The binder covers a patch of the target where two helices, a strand and their adjoining loops come together, mixing hydrophobic side chains with polar and positively charged ones. The target is a DRBM domain-containing protein from the fungal family Fomitopsidaceae, possibly just one domain of it, and the binder is an antibody Fv. All structures and binding outcomes here are computed, and none has been measured.

Target sequence: MSSAVMKLNNYLQKTGRTAQLSWLEHSDGPANALNWTVKCKLSGQVIGEAASPKKSDAKEAAAAMALRRLGQ

Starting design: VH: EVQLVQSGAEVKKPGESLKISCKGSGYTFTSYLVSWVRQMPGKGLEWMGFISFDDSDTNYAPSFQGQVTISADKSISTAYLQWSSLKASDTAMYYCARRPLDYDLLGKISWGQGTLVTVSS VL: DIQMTQSPSSLSASVGDRVTITCRASQSISNTLAWYQQKPGKAPKLLIYAASSLKSGVPSRFSGSGSGTDFTLTISSLQPEDFATYYCQQLFLVPYTFGQGTKVEIK

Folding the sequences together gives this model.
């Protein structure tokens, strides 16, 4: 089962857009209650964004949003 | 050279079903998608949605979601647009357009000749 | 959704004039913009892709410029066969929206 991040990378390879991808990752809050915000950017534009106590979950959710906006 | 040939003009009554086609010929190894585009009489171009000939995924513009069905038969390089129950407001020219998935190849975007659909009582 | 606004909606010009048509996106689309020409009763045809790349076989009097939100199609010396309606389309995010069109009439 492919993750959303893997599916996004595959789509960007198929479309020749891999070089346009970047990530912005930021956490706040105390160490035992961190909240991660992850932004998926394509050519500098945020196309997916999510927050979660776990960075990996935030990244997967941001990738899923990006995929929907790319028609995937 | 890839040509897109669409099915012929249709004259229908409200409530009838319809399926129109867009067949590619001279096809290559390149992955692509086919979009459907509506043009109402005297109006501009409206993107309706696409089907990917890579993985058969579809995507619809919000105003067309649930209004039409886009499908394909990859074995004959043919995309379809269909209505289960036509309305008079569906009267329009319908184009298909083929686009490579690879954005470096967008110079190869091409269009079918159009299918006129007339829906009247 | 990304909205594409063309300007002007129509124009009249003489043969030999320089014609400029603009297209503005409601958010940055990088260079993922196509320009099409459509003559009455005919399918659109691609003129420009990637904002500024001329499709093979299109006369060199057509050019495209811009990136981000503001894009321009220029016809350097208008010819009688350029009577048509011109559309931009963004290809950045679905839905892949068109501008409303610009009708060019030859006087």

Binder residues carry H: for the heavy chain or L: for the light, and target residues have no prefix. Numbering is sequential along each chain. Each candidate is compared with the working design, the best so far.

At the start, H:Tyr103 rests against Thr15 and Arg17, while H:Asp54 forms a salt bridge with Lys14. H:Phe50 and H:Asn59 lie against Gly71. L:Phe92, L:Leu93 and L:Val94 in CDR-L3 cover the surface from Leu42, Gln45 and Ile47 across to Arg69, Leu70 and Gly71.

## Candidate 1

Are H:Asn59Leu, H:Asp102Thr and H:Tyr103Trp together likely to hurt the interaction?

Prediction: Yes, badly. The model no longer places the binder reliably. H:Asn59 met Gly71, H:Asp102 skimmed Lys14 through Gly16, and H:Tyr103 shared a backbone hydrogen bond with Thr15. Tryptophan may fit poorly there, but the three effects cannot be separated.

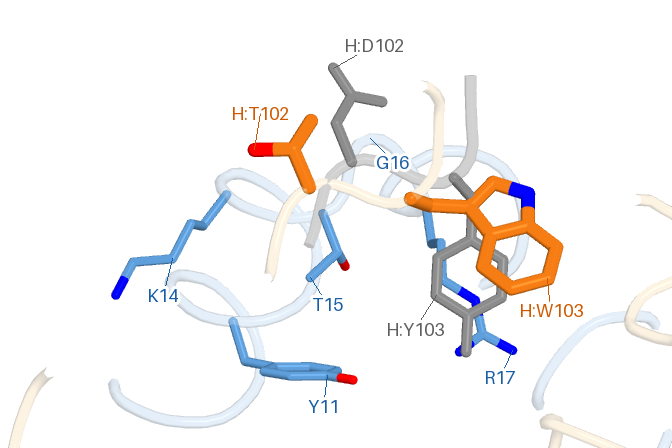
H:Tyr103Trp and H:Asp102Thr near Lys14, Thr15 and Arg17, with old side chains gray, new ones orange and target residues blue. In every panel, a dashed line is a polar contact in that particular model; the text counts only contacts that most of the models share.

## Candidate 2

Is the variant with H:Asn59Leu, H:Leu101Met and L:Leu93Ile better, worse or the same for binding?

Prediction: Much worse, with no dependable binding pose. H:Leu101 only brushed Lys14 and Thr15, but L:Leu93 nestled against Ile47, Arg69 and Leu70. Isoleucine branches closer to the backbone and may suit that spot less well, although either heavy-chain substitution could be responsible.

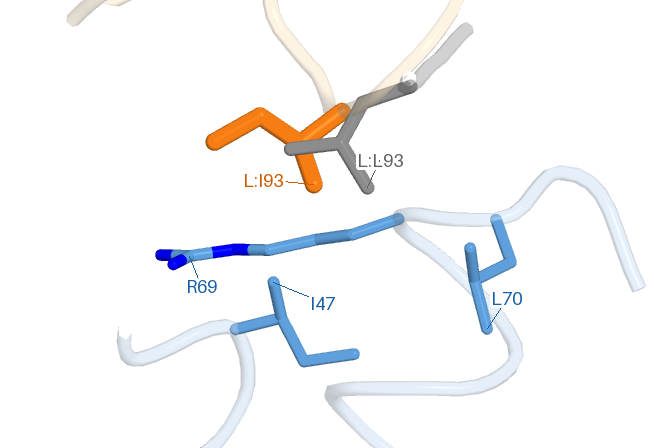
L:Leu93Ile beside Ile47, Arg69 and Leu70.

## Candidate 3

How does binding shift, if at all, with H:Tyr103Phe?

Prediction: It shifts sharply downward, and the binder's placement becomes uncertain. Phenylalanine keeps the ring that lay against Thr15 and Arg17 and lacks only the hydroxyl. That group therefore seems to matter, though the starting contacts do not show why.

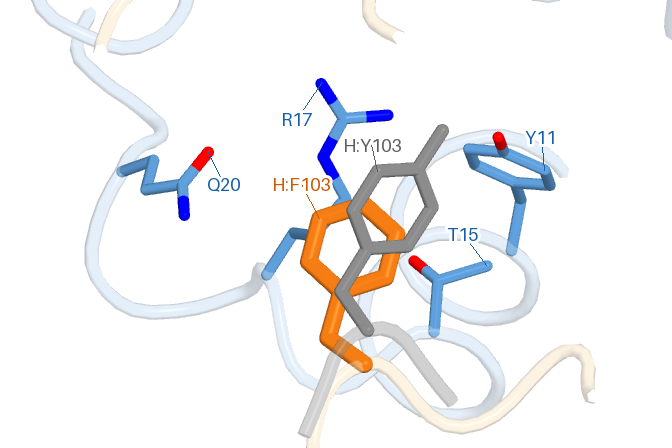
H:Tyr103Phe overlaid on the earlier pose, near Tyr11, Thr15, Arg17 and Gln20.

## Candidate 4

Is H:Tyr103Ser likely to weaken the interaction?

Prediction: Yes, greatly, and no reliable pose emerges. Serine has a hydroxyl but is too short to cover Thr15 and Arg17 as tyrosine does. Together with the phenylalanine result, this suggests that the position needs both the ring and its polar tip.

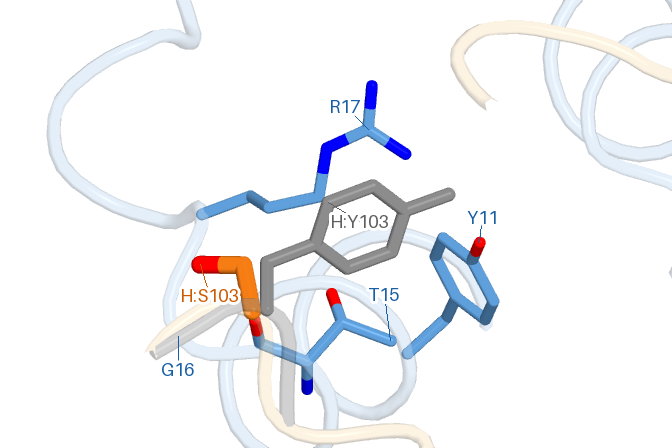
H:Tyr103Ser overlaid on the earlier pose, near Tyr11, Thr15 and Arg17.

## Candidate 5

Does L:Leu93Glu bind better than, worse than or the same as the working design?

Prediction: Far worse. The model cannot settle on a pose. Although Arg69 might seem to invite an acid, leucine also lay against Ile47 and Leu70. Pressing a charge against those hydrophobic side chains probably costs more than any salt bridge could repay.

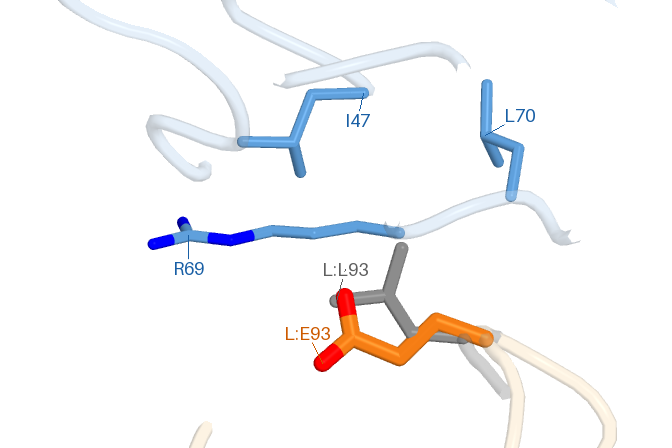
L:Leu93Glu overlaid on the earlier pose, beside Ile47, Arg69 and Leu70.

## Candidate 6

Which way does binding move with H:Tyr103Arg, L:Thr32Tyr and L:Leu93Pro?

Prediction: Steeply downward, leaving no trustworthy pose. Arginine brings a positive charge near Arg17, which L:Thr32 only grazed and the bulkier tyrosine might crowd. Proline constrains CDR-L3 and removes the leucine that covered Ile47 and Leu70. Any of these could account for the loss.

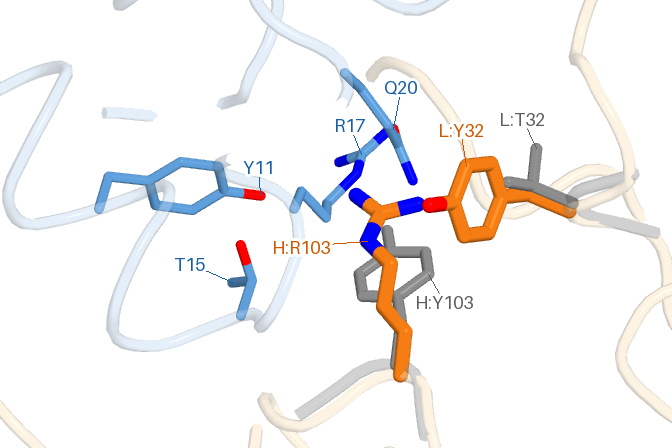
H:Tyr103Arg and L:Thr32Tyr overlaid on the earlier pose, near Thr15, Arg17 and Gln20.

## Candidate 7

Is L:Ser28Thr likely to hurt the interaction?

Prediction: Yes, severely. Threonine sits against Gln45, which serine hardly reached, but L:Phe92 loses contact with Ile47. A gain in CDR-L1 may thus come at the expense of CDR-L3, though these small contact changes do not fully explain so large a drop.

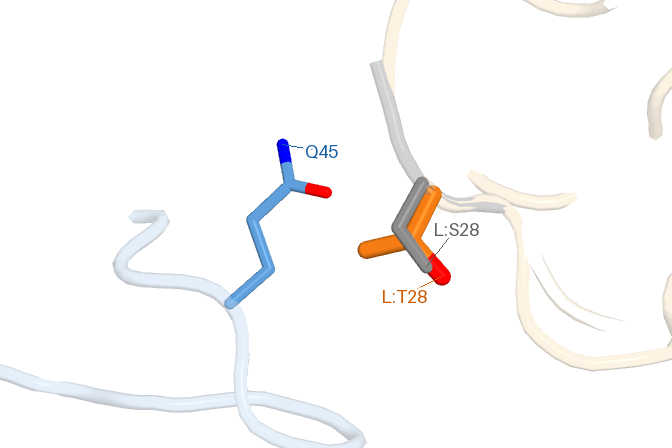
L:Ser28Thr next to Gln45.

## Candidate 8

Is the combination of H:Phe50Leu, L:Ser28Phe and L:Leu93Lys better, worse or the same?

Prediction: Much worse, and the binder has no well-defined position. The ring against Gly71 is gone, a large ring replaces the serine near Gln45, and lysine puts a positive charge beside Ile47, Leu70 and Arg69. That charge is a plausible culprit, but it is not tested alone.

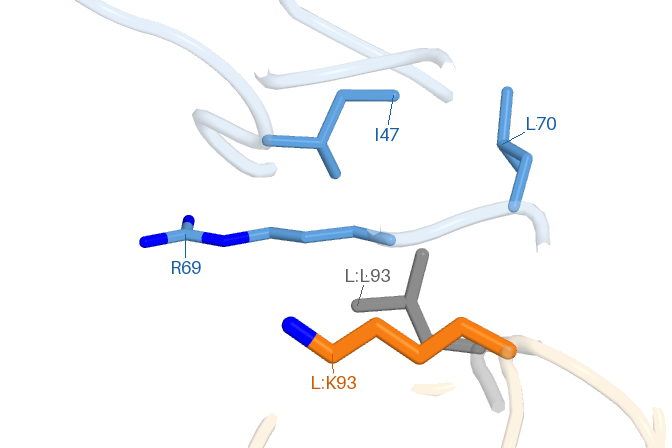
L:Leu93Lys overlaid on the earlier pose, beside Ile47, Arg69 and Leu70.

## Candidate 9

How does binding respond to H:Asp55Glu, H:Asp102Gln and L:Ser28Leu?

Prediction: It shifts upward. H:Gln102 hydrogen-bonds to the backbone of Lys14, which the shorter aspartate only skimmed. L:Leu28 lies against Gln45 and hydrogen-bonds to it through its own backbone. H:Glu55, like the aspartate before it, makes only slight contact with Lys14.

Elsewhere, H:Leu101 settles against Lys14, H:Tyr103 gains a hydrogen bond to Arg17, and L:Gln27 reaches Gln45. The fit appears to tighten on both sides of the patch, though no single substitution can take the credit. All three enter the working design.

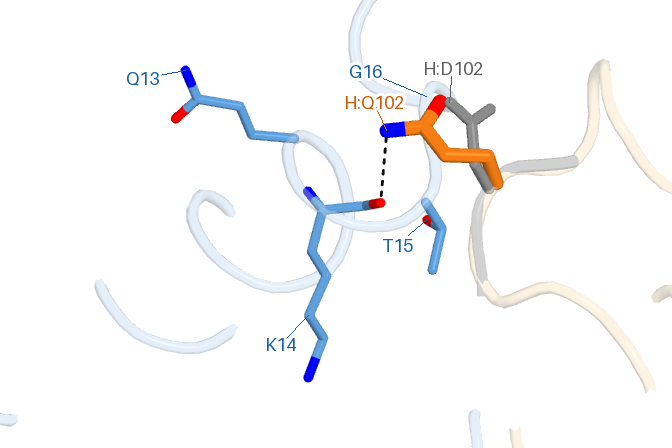
H:Asp102Gln near Gln13, Lys14, Thr15 and Gly16.

## Candidate 10

Is L:Gln27Leu likely to weaken the interaction?

Prediction: No, it should help. Both residues lie against Gln45, so the contacts alone do not explain the gain. Leucine may cover the nonpolar stem of Gln45 without burying a polar group of its own. It joins the working design, in which H:Glu55 now forms a salt bridge with Lys14.

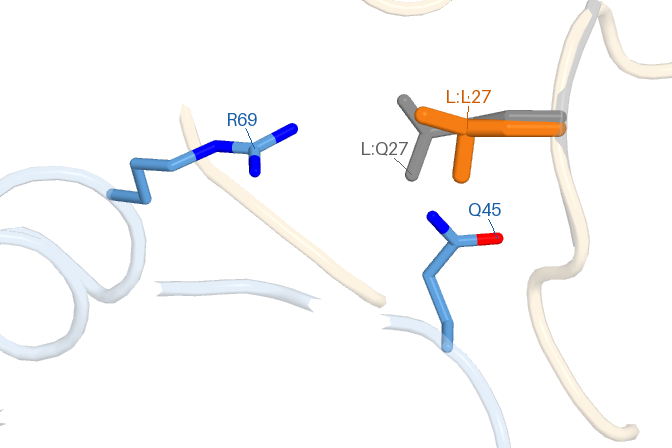
L:Gln27Leu near Gln45 and Arg69.

## Candidate 11

Is L:Val94His better, worse or the same for binding?

Prediction: Far worse. Histidine keeps the backbone hydrogen bond with Arg69 and still meets Leu70 and Gly71, but no longer fits closely against Arg69. H:Phe50 also loses Gly71, while H:Asn59 gains a hydrogen bond to that residue's backbone. The larger, more polar ring probably disturbs a snug fit where the two antibody chains meet.

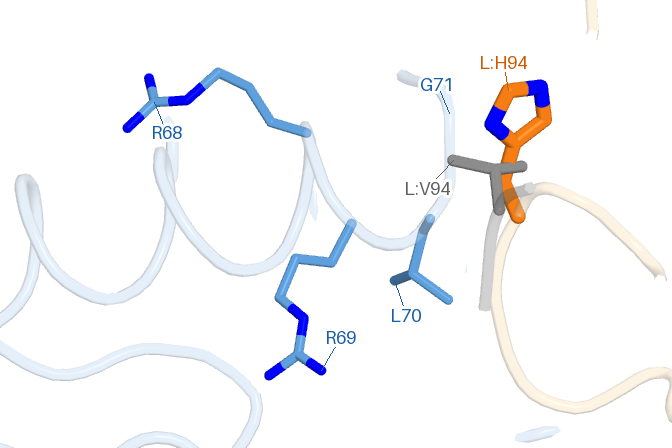
L:Val94His beside Arg69, Leu70 and Gly71.

## Candidate 12

How does binding shift with H:Phe50Trp, H:Glu55Pro and H:Tyr103His?

Prediction: It falls sharply, and no convincing pose remains. Proline cannot keep the salt bridge with Lys14, and tryptophan adds bulk at Gly71. Histidine is shorter than tyrosine and may fail to reproduce its contacts with Thr15 and Arg17. Their individual costs are unknown.

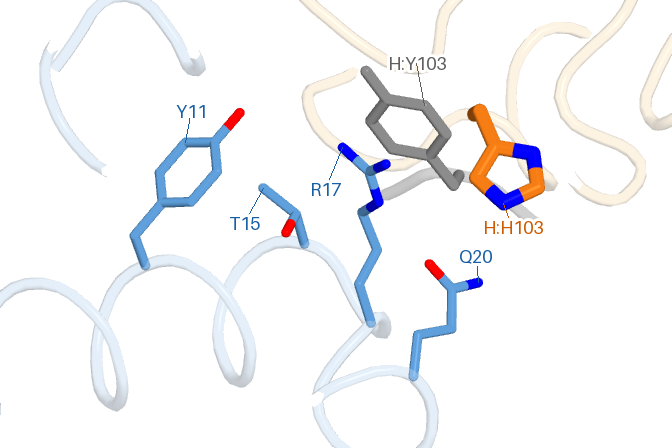
H:Tyr103His near Tyr11, Thr15, Arg17 and Gln20.

## Candidate 13

Are H:Glu55Met, H:Tyr103Asp and L:Val94Gln likely to hurt the interaction?

Prediction: Yes, heavily. The model cannot place the binder with any certainty. Methionine removes a charge paired with Lys14, aspartate gives up the ring against Thr15 and Arg17, and glutamine brings a polar group to Leu70. Whatever attraction aspartate has for Arg17 does not rescue the combination.

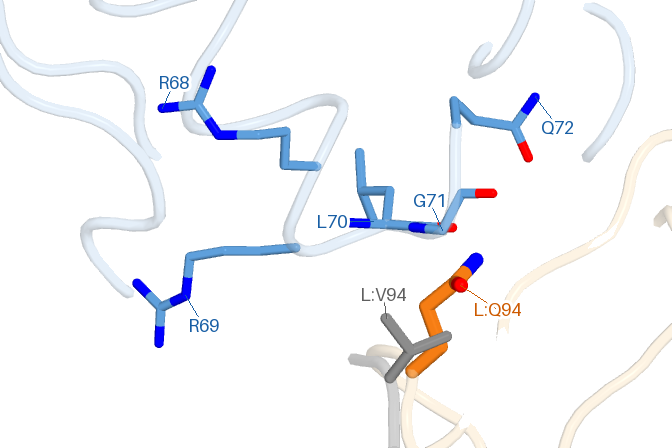
L:Val94Gln overlaid on the earlier pose, beside Arg69, Leu70 and Gly71.

## Candidate 14

Do H:Phe50Thr, H:Asp57Ser and H:Leu101Tyr make binding better, worse or the same?

Prediction: Much worse. H:Thr50 makes no lasting contact, H:Ser57 brushes Gly71 where aspartate brushed Gln72, and H:Tyr101 lies against Lys14 as leucine did. H:Asn59 and H:Gln102 form hydrogen bonds to the backbones of Gly71 and Lys14, respectively, and H:Gln102 also meets Thr15.

However, H:Tyr103 loses its hold on Thr15 and its hydrogen bond to Arg17. Those losses, with that of the H:Phe50 contact, seem to outweigh the gains.

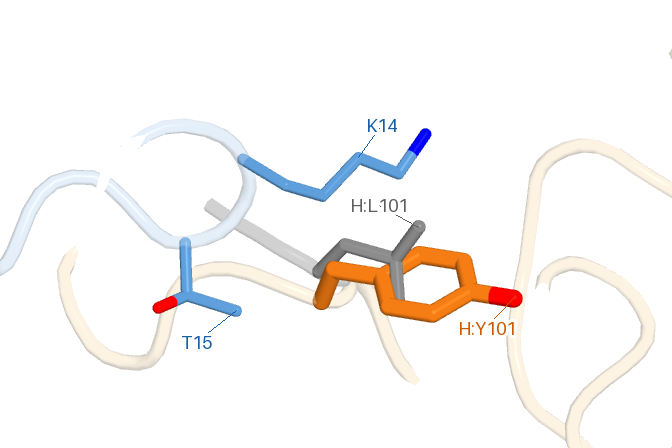
H:Leu101Tyr near Lys14 and Thr15.

## Candidate 15

Which way does binding move with L:Phe92Leu, L:Val94Glu and L:Tyr96Thr?

Prediction: Far downward, without a credible pose. L:Phe92 spanned Leu42, Gln45 and Ile47, and its backbone hydrogen-bonded to Arg17. Leucine offers less surface, glutamate puts a charge by Leu70, and threonine replaces a ring that grazed Tyr11 and Leu70. Together they probably undo the hydrophobic fit of CDR-L3.

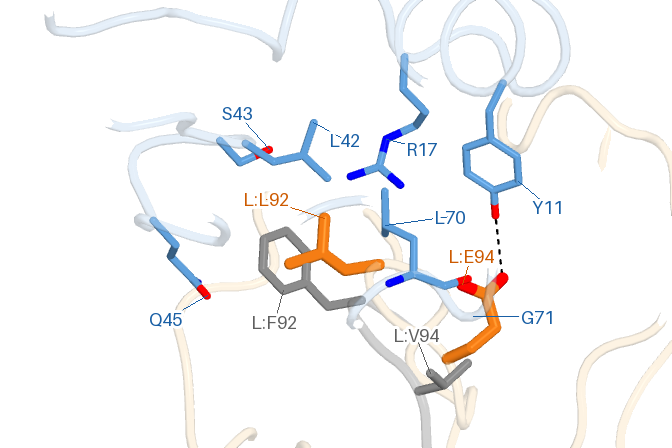
L:Phe92Leu and L:Val94Glu near Leu42, Gln45, Leu70 and Gly71.

## Candidate 16

Is L:Leu91Asn likely to weaken the interaction?

Prediction: Yes, drastically, and the pose becomes unreliable. L:Leu91 had only a marginal contact with Arg17, so direct contacts do not explain this. The leucine may instead support the shape of CDR-L3 or its fit against the heavy chain.

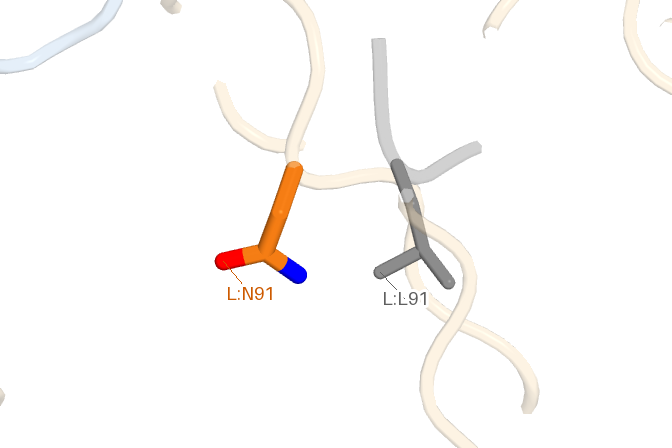
L:Leu91Asn, with no target residue close enough to be drawn.

## The resulting design

The best design overall is candidate 10, which carries H:Asp55Glu, H:Asp102Gln, L:Gln27Leu and L:Ser28Leu. It is predicted to bind better than the start, and its interface is modelled with confidence.

Final design: VH: EVQLVQSGAEVKKPGESLKISCKGSGYTFTSYLVSWVRQMPGKGLEWMGFISFDESDTNYAPSFQGQVTISADKSISTAYLQWSSLKASDTAMYYCARRPLQYDLLGKISWGQGTLVTVSS VL: DIQMTQSPSSLSASVGDRVTITCRASLLISNTLAWYQQKPGKAPKLLIYAASSLKSGVPSRFSGSGSGTDFTLTISSLQPEDFATYYCQQLFLVPYTFGQGTKVEIK

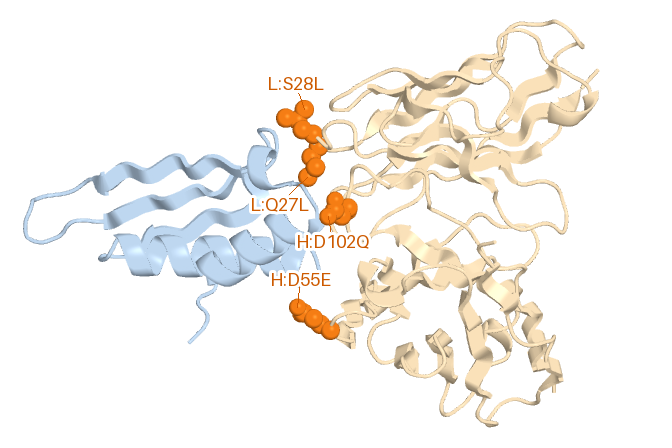
The whole final complex, with the target pale blue, the binder pale orange and the side chains that differ from the start as orange spheres.

## What this target wants

The predictions favor tyrosine at H:103, lying against Thr15 and Arg17 and hydrogen-bonding to both. Neither a ring alone nor a small hydroxyl-bearing residue replaces it. Nearby, the preferred design meets Lys14 with the acids H:Asp54 and H:Glu55 and the nonpolar H:Leu101. It also carries H:Gln102, although that residue's hydrogen bond is not a constant feature.

They also favor a hydrophobic CDR-L3: an aromatic L:Phe92 over Leu42, Gln45 and Ile47, L:Leu93 against Ile47, Arg69 and Leu70, and a compact L:Val94 bonded backbone to backbone with Arg69. H:Phe50 and H:Asn59 cover Gly71, though neither is tested alone. At the edge, leucines at L:27 and L:28 suit Gln45, with the clearer evidence for L:27.

The predictions argue against replacing H:Tyr103, putting charge at L:93, or using a larger polar residue at L:94. They also disfavor threonine at L:28 and asparagine at L:91, two positions that matter despite having little contact with the target at the start.